The target is a DUF4890 domain-containing protein, possibly just one domain of it: MKKGALLFGLMLAATTIFAQDKPKSMKVRRDSVFTVMKLSDENRQKMHDAISESSKAQKAIKDDATLTDEQKKEKVTVIRKEMSAKEKVIMTPEQAQIWKDFNISIRKPKQ

The starting binder is a nanobody, numbered sequentially along its chain: EVQLVESGGGVVQPGGSLRLSCVASRINLGGRFMAWYRQTPGNQRDWLATIGSGGIKNYADSVKGRFTVSRDNAKNTVYLQMNSLRPEDTALYYCRDLTSGYWGQGTLVTVSS

A model of the two together, with the target as the first chain:
Amino acid sequence: MKKGALLFGLMLAATTIFAQDKPKSMKVRRDSVFTVMKLSDENRQKMHDAISESSKAQKAIKDDATLTDEQKKEKVTVIRKEMSAKEKVIMTPEQAQIWKDFNISIRKPKQ
Amino acid sequence: EVQLVESGGGVVQPGGSLRLSCVASRINLGGRFMAWYRQTPGNQRDWLATIGSGGIKNYADSVKGRFTVSRDNAKNTVYLQMNSLRPEDTALYYCRDLTSGYWGQGTLVTVSS
């Protein structure tokens, strides 16, 4: 059997010592979850765009030394509400539940 | 260091059943988003089923009604019950932790007369 692309970093038979795949990037993991959600190609791209915009906006606020902590919280809350509104337009309730389960799983467990 | 080890593969006749197991080491599966995939030679790995951190199960259309994913947290194990197997289900089956992106090693299922 050819091993060329077989494991792609996962060499099947000989890779048990190499089975330590590095964790995939968050974008790749999210994209795998969007497949589970059965998002259309259009809505998949809308989600990637919305996440990128929200992340950039939140980082800009967190890095703004002219804002107090209270001002940062207020501005971040607005961004999160806008993101939530976009998600409700893009996803069905069933899809949103899958997305919620994934996001819970990637937070550091308190349990 | 994290390892997922699949087992339970084998040869079965069409219409038969198999249960695959995926045992994890060095991680607790109880809060993880877990999935099953399969791969035929020359093709990409195809998603089959997931079980989310809250226990919600989802299936690819090709296996819905025939396959069931489940989890036993006490045994740190995820299962794939496969019923009504057909020759086109012949593949290498992988467990995956979608929370981290880690893959298991795979277990071979052959469905043939």

Every structure and binding effect described here is predicted by computation, not measured.

What happens on changing the binder's serine 100 to proline? In the starting design, the first reference, this CDR3 serine only grazes the target's Pro23, Lys24 and Arg29. Predicted binding is greatly reduced, and the variant cannot be placed reliably on the target. Proline restricts the backbone and lacks an amide hydrogen, which may distort the loop.

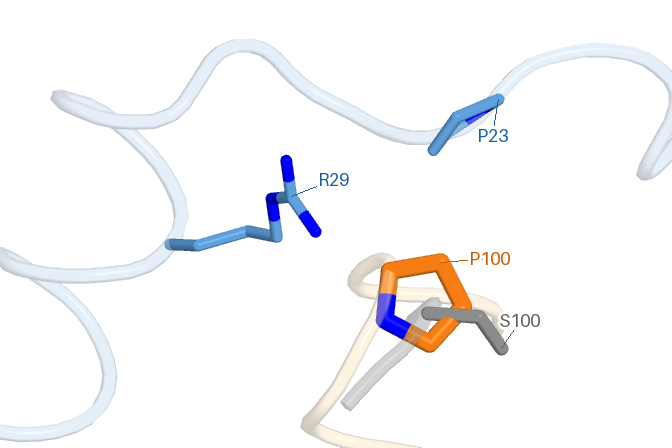
Serine 100 to proline near the target's Pro23 and Arg29, with the old side chain gray, the new one orange and target residues blue. Only one of the repeated predictions is pictured each time, with dashes for its possible hydrogen bonds; the text counts only contacts that most of the models share.

How does threonine 99 to lysine fare? This CDR3 threonine hydrogen-bonds to the target's Ser105, packs against Ser105 and Ile106, and bonds to Arg29 through its own backbone. The predicted effect is strongly negative, leaving no trustworthy pose. A long, charged side chain probably fits poorly where threonine supplies both a hydroxyl and compact packing.

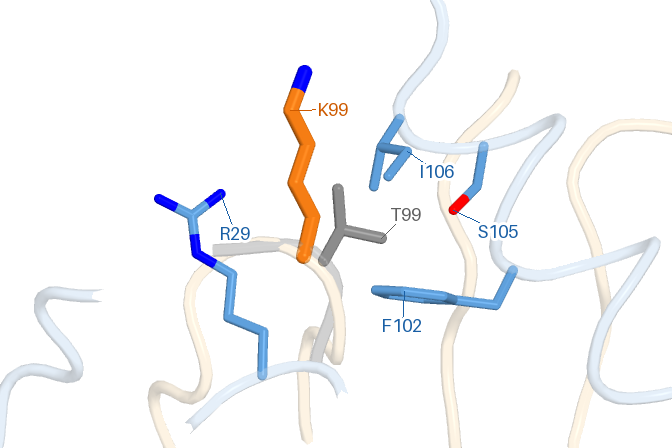
Threonine 99 to lysine, with the target's Arg29, Phe102, Ser105 and Ile106.

What about asparagine 58 to valine, in CDR2? The asparagine rests against the target's Ile98. The replacement is computed to be favorable, and this design becomes the reference. Valine touches both Val36 and Ile98 of the target, a nonpolar patch that likely suits it better than a polar amide. The binder's Trp47 also reaches the target's Thr35, and its Ser53 rearranges its hydrogen bonding to the target's Asp101.

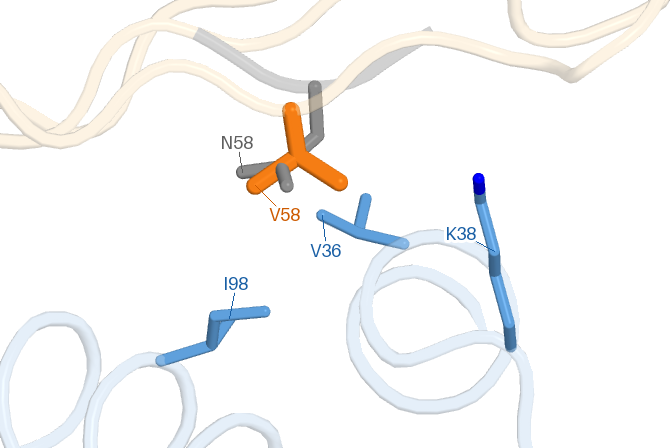
Asparagine 58 to valine beside the target's Val36, Lys38 and Ile98.

What comes of changing asparagine 28 to isoleucine? This CDR1 residue has no lasting contact with the target. Predicted binding is essentially unchanged, so the reference stays. Isoleucine finds no steady partner either, and the binder's Ser53 gains a hydrogen bond to the target's Asp101 backbone without evident benefit.

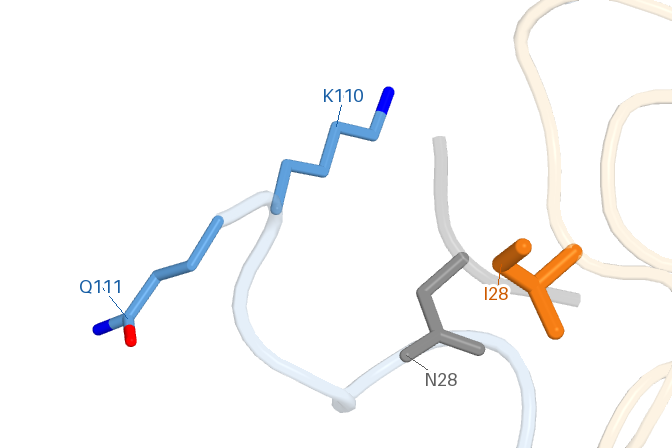
Asparagine 28 to isoleucine, with the target's Lys110 and Gln111.

How do glycine 52 to serine and serine 100 to aspartate act together? Gly52, in CDR2, brushes the target's Asp101, while Ser100 brushes its Lys24 and Arg29. Predicted binding is improved, and both replacements enter the reference. In a shifted pose, Ser52 packs and hydrogen-bonds with the target's Asp101. The binder's Asp100 forms a salt bridge with Arg29, lies against Pro23 and makes a backbone-to-backbone hydrogen bond with Lys24. The binder's Lys64 also no longer sits close to the like-charged Lys38 of the target. Both new side chains complement their neighbors, but neither can be credited alone.

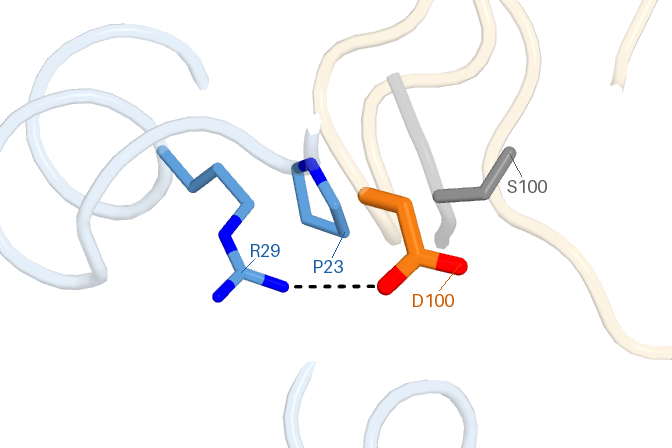
Serine 100 to aspartate, with the target's Pro23 and Arg29.

What follows from isoleucine 56 to threonine? The CDR2 isoleucine lies against the target's Gln97 and Ile98. The computed effect is about neutral, and the reference is kept. The pose moves, threonine only skims the target's Asp101, and the binder's Gly54 loses its backbone hydrogen bond to that residue. The contacts do not explain why these losses cost so little.

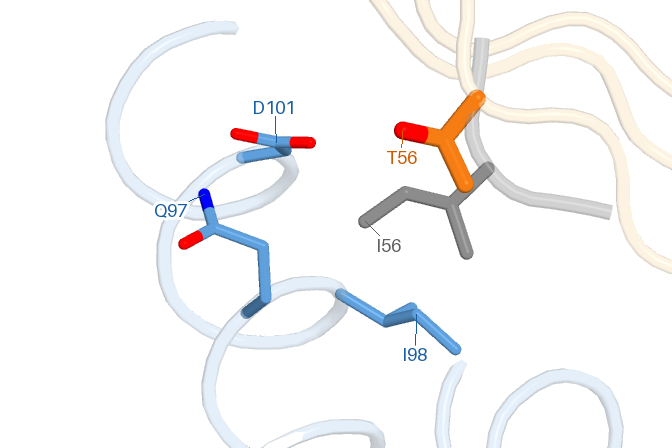
Isoleucine 56 to threonine near the target's Gln97, Ile98 and Asp101.

Next, what does the binder's glycine 101 to isoleucine do? This CDR3 glycine makes glancing contact with the target's Lys24 and Arg29. The predicted effect is negative, so glycine stays. Isoleucine leans on Arg29, while the pose shifts and the binder's Asp100 lets go of the target's Pro23 and Lys24. A hydrophobic branch may offer too little in return beside two positive charges.

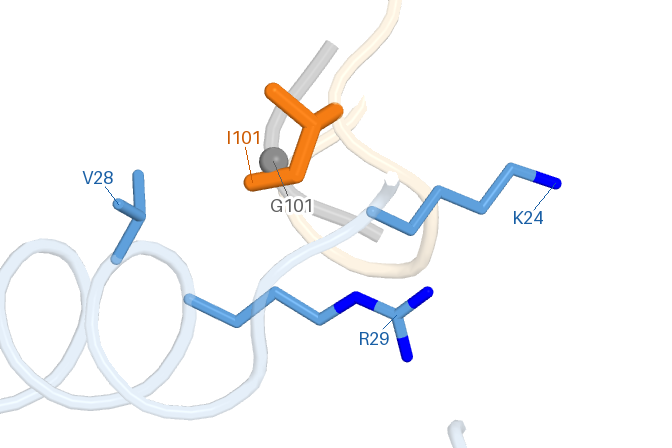
Glycine 101 to isoleucine, with the target's Lys24, Val28 and Arg29.

How does serine 52 to aspartate turn out? The serine packs against the target's Asp101 and hydrogen-bonds to it. This replacement is computed to be unfavorable and is dropped. Aspartate still touches that residue, but now two negative charges face each other and probably repel. As the pose adjusts, the binder's Gly54 loses its bond to the same aspartate, and its Asp100 leaves the target's Pro23.

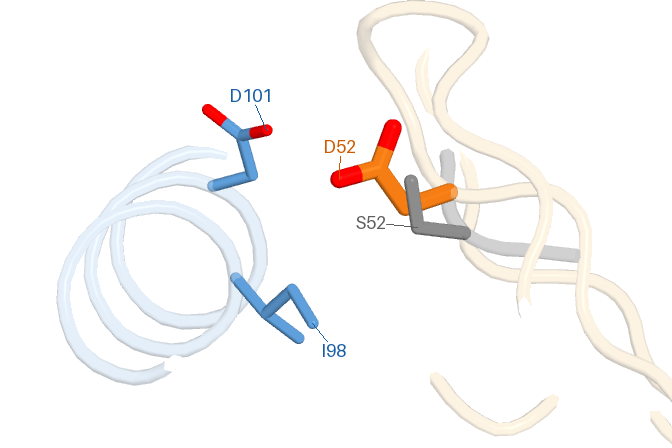
Serine 52 to aspartate beside the target's Ile98 and Asp101.

What is the effect of glycine 54 to arginine? The backbone of this CDR2 glycine hydrogen-bonds to the target's Asp101. Predicted binding stays about level, and so the reference stands. Arginine forms a salt bridge with that aspartate and packs against it and the target's Ile104. However, the backbone bond disappears and the shifted pose separates the binder's Ile56 from the target's Ile98, so gains and losses may cancel.

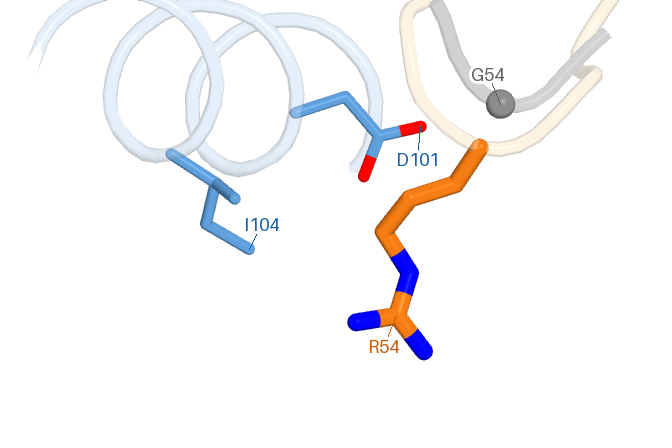
Glycine 54 to arginine, with the target's Asp101 and Ile104.

What if one trial combines glycine 31 to alanine with tyrosine 59 to phenylalanine? Gly31, in CDR1, just reaches the target's Ser105, and Tyr59, in CDR2, bonds through its backbone to the target's Lys38. The pair has no clear predicted effect and is not carried forward. Both contacts persist, as is reasonable for a backbone bond that needs no tyrosine hydroxyl.

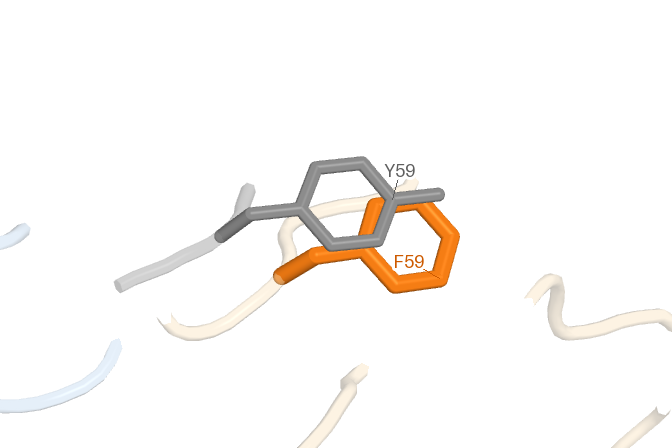
Tyrosine 59 to phenylalanine, with no target residue near enough to draw.

Where does arginine 96 to leucine lead? This CDR3 arginine hydrogen-bonds to the target's Ser32. Predicted binding is roughly unchanged, and arginine is retained. Leucine packs against the target's Lys24 in an altered pose. The binder's Phe33 and Leu98 gain contact with the target's Val36 and Arg29, respectively, and its Arg45 forms a salt bridge with the target's Asp21. Meanwhile the binder's Asp100 loses its packing, backbone bond and salt bridge, suggesting an even trade.

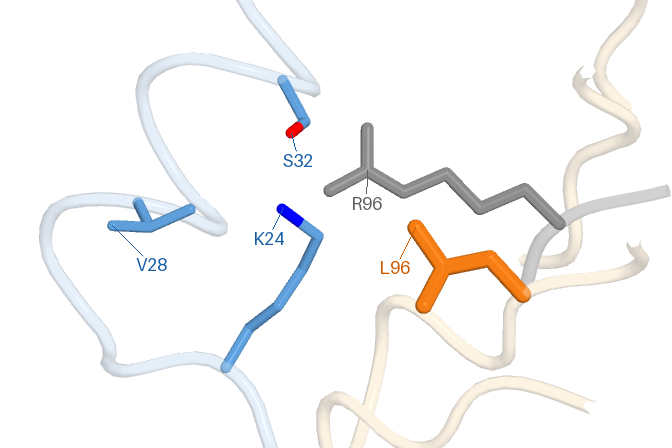
Arginine 96 to leucine near the target's Lys24, Val28 and Ser32.

What does the binder's glycine 101 to aspartate bring? The glycine, again, only brushes the target's Lys24 and Arg29. The predicted effect is positive, making this the new reference. Aspartate packs against both residues. The pose shifts, bringing the binder's Phe33 onto the target's Val36, while its Asp100 gives up its contacts with the target's Pro23, Lys24 and Arg29. No salt bridge is modelled for the new aspartate, but its negative charge plausibly suits these basic neighbors in a way isoleucine cannot.

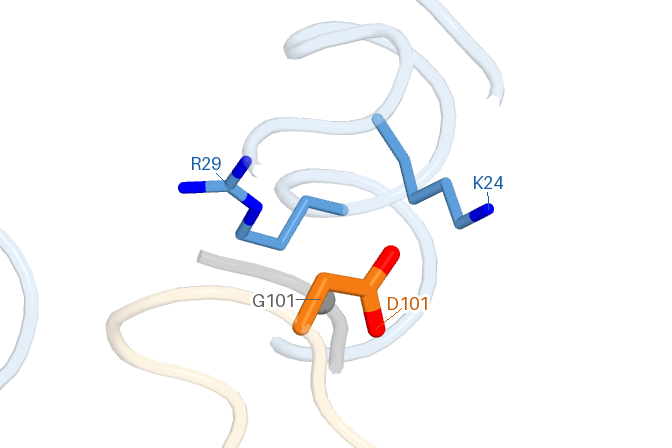
Glycine 101 to aspartate, with the target's Lys24 and Arg29.

What happens with threonine 99 to aspartate? Threonine still holds the target's Arg29, Ser105 and Ile106. Predicted binding is sharply reduced, no dependable pose emerges, and the replacement is discarded. Since lysine also fares badly, the site seems to favor threonine's small, neutral, branched side chain over a charge of either sign.

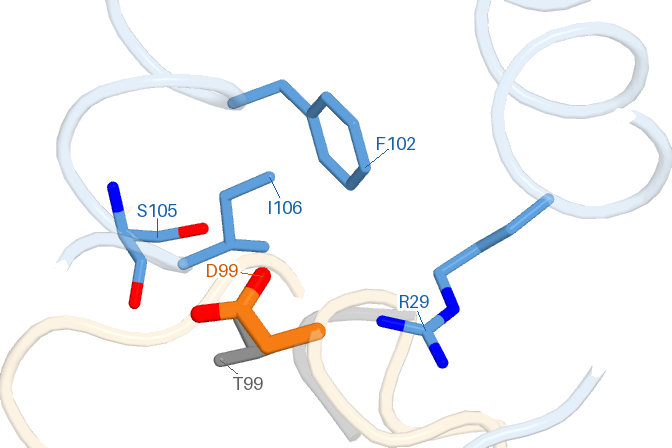
Threonine 99 to aspartate, overlaid on the earlier design's pose, with the target's Arg29, Phe102, Ser105 and Ile106.

How about tyrosine 102 to asparagine, in CDR3? The tyrosine touches the target's Asp21 and Lys22 in the starting design but has no steady partner in the reference. Predicted binding hardly moves, and the reference remains. Asparagine likewise makes no lasting contact.

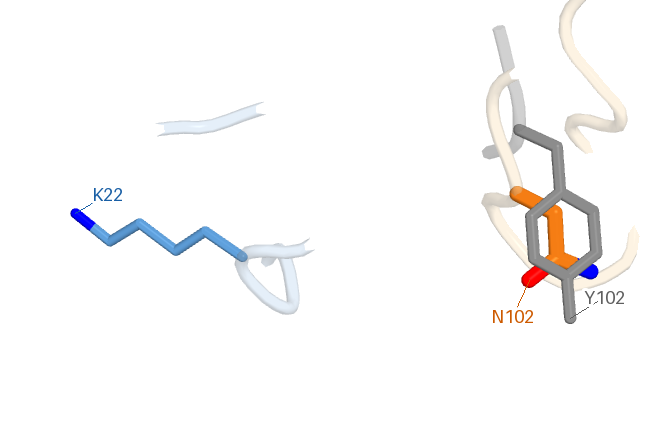
Tyrosine 102 to asparagine, with the target's Lys22.

What results from phenylalanine 33 to valine? This CDR1 ring packs against the target's Val36, Ile98, Asp101 and Phe102. The change is computed to be unfavorable, so phenylalanine stays. Valine reaches only Asp101 and Phe102 and is probably too small to span the patch. In the shifted pose, the binder's Tyr37 and Leu98 pick up packing, but its Trp47, Ser53 and Val58 lose contacts.

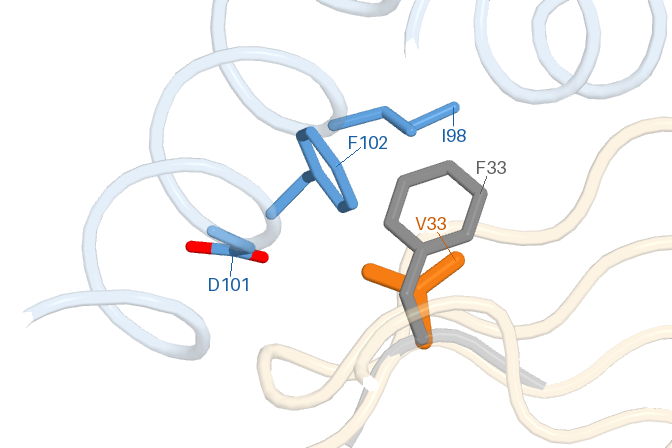
Phenylalanine 33 to valine, with the old binder overlaid on the new pose beside the target's Ile98, Asp101 and Phe102.

What does glycine 55 to serine do? The CDR2 glycine only skims the target's Asp101. The predicted effect is negligible, leaving the reference in place. The pose shifts, but the added hydroxyl finds no steady partner on the target.

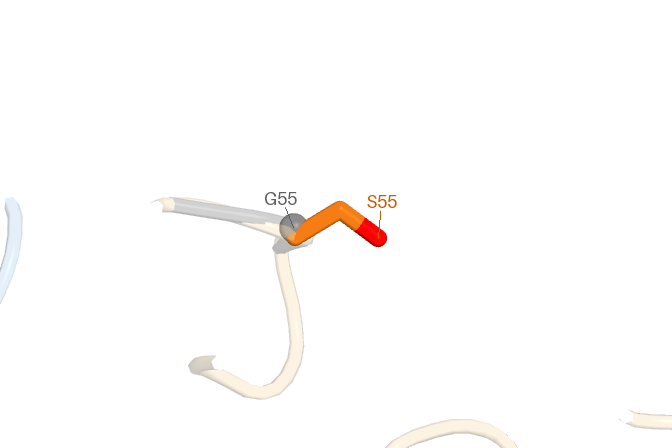
Glycine 55 to serine, with the old binder overlaid on the new pose and no target residue close enough to show.

How does tyrosine 102 to valine compare? The tyrosine has no persistent target contact. Predicted binding is about the same, and the replacement is not kept. Valine also stays unengaged, which, with the asparagine result, suggests a tolerant position.

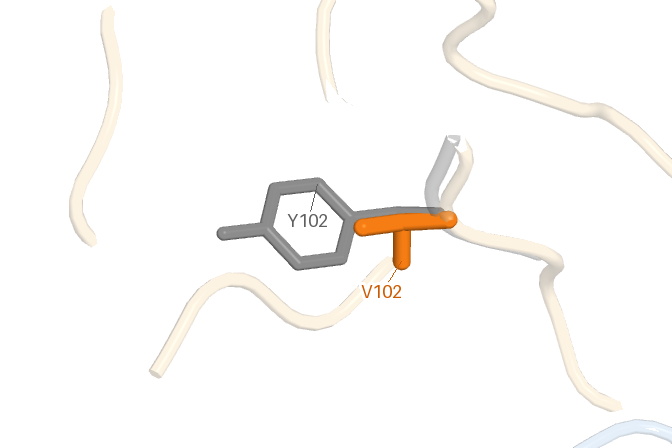
Tyrosine 102 to valine, with the old binder overlaid on the new pose and no target residue within drawing range.

The best design carries glycine 52 to serine, asparagine 58 to valine, serine 100 to aspartate and glycine 101 to aspartate. Its interface is modelled with confidence, and its predicted binding is greatly improved over the start: EVQLVESGGGVVQPGGSLRLSCVASRINLGGRFMAWYRQTPGNQRDWLATISSGGIKVYADSVKGRFTVSRDNAKNTVYLQMNSLRPEDTALYYCRDLTDDYWGQGTLVTVSS

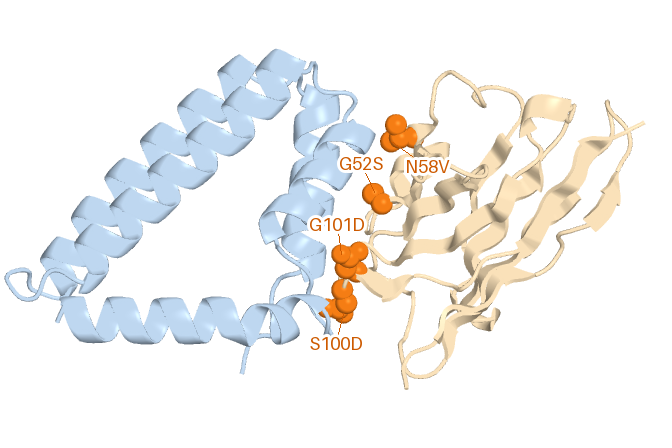
The final complex, with the target pale blue, the binder pale orange and side chains that differ from the start as orange spheres.

For this target, the predictions favor nonpolar cover over the helical patch of Val36, Ile98 and Phe102: a large ring at binder position 33 and valine at 58, alongside Trp47 and Thr50. They favor threonine at binder position 99, against the target's Ser105 and Ile106. The target's Asp101 is met by neutral hydrogen-bond donors from binder positions 52 to 54, and its Lys38 by the binder's Asp61 and Tyr59 backbone. Beside the target's Lys24 and Arg29, acidic character is favored, most clearly at binder position 101.

On the binder, the predictions argue against lysine or aspartate at 99, proline at 100, isoleucine at 101, aspartate at 52 and shrinking the ring at 33 to valine. The replacements tried at 28, 31, 54, 55, 56, 59, 96 and 102 bring no clear predicted gain, even where they add a salt bridge.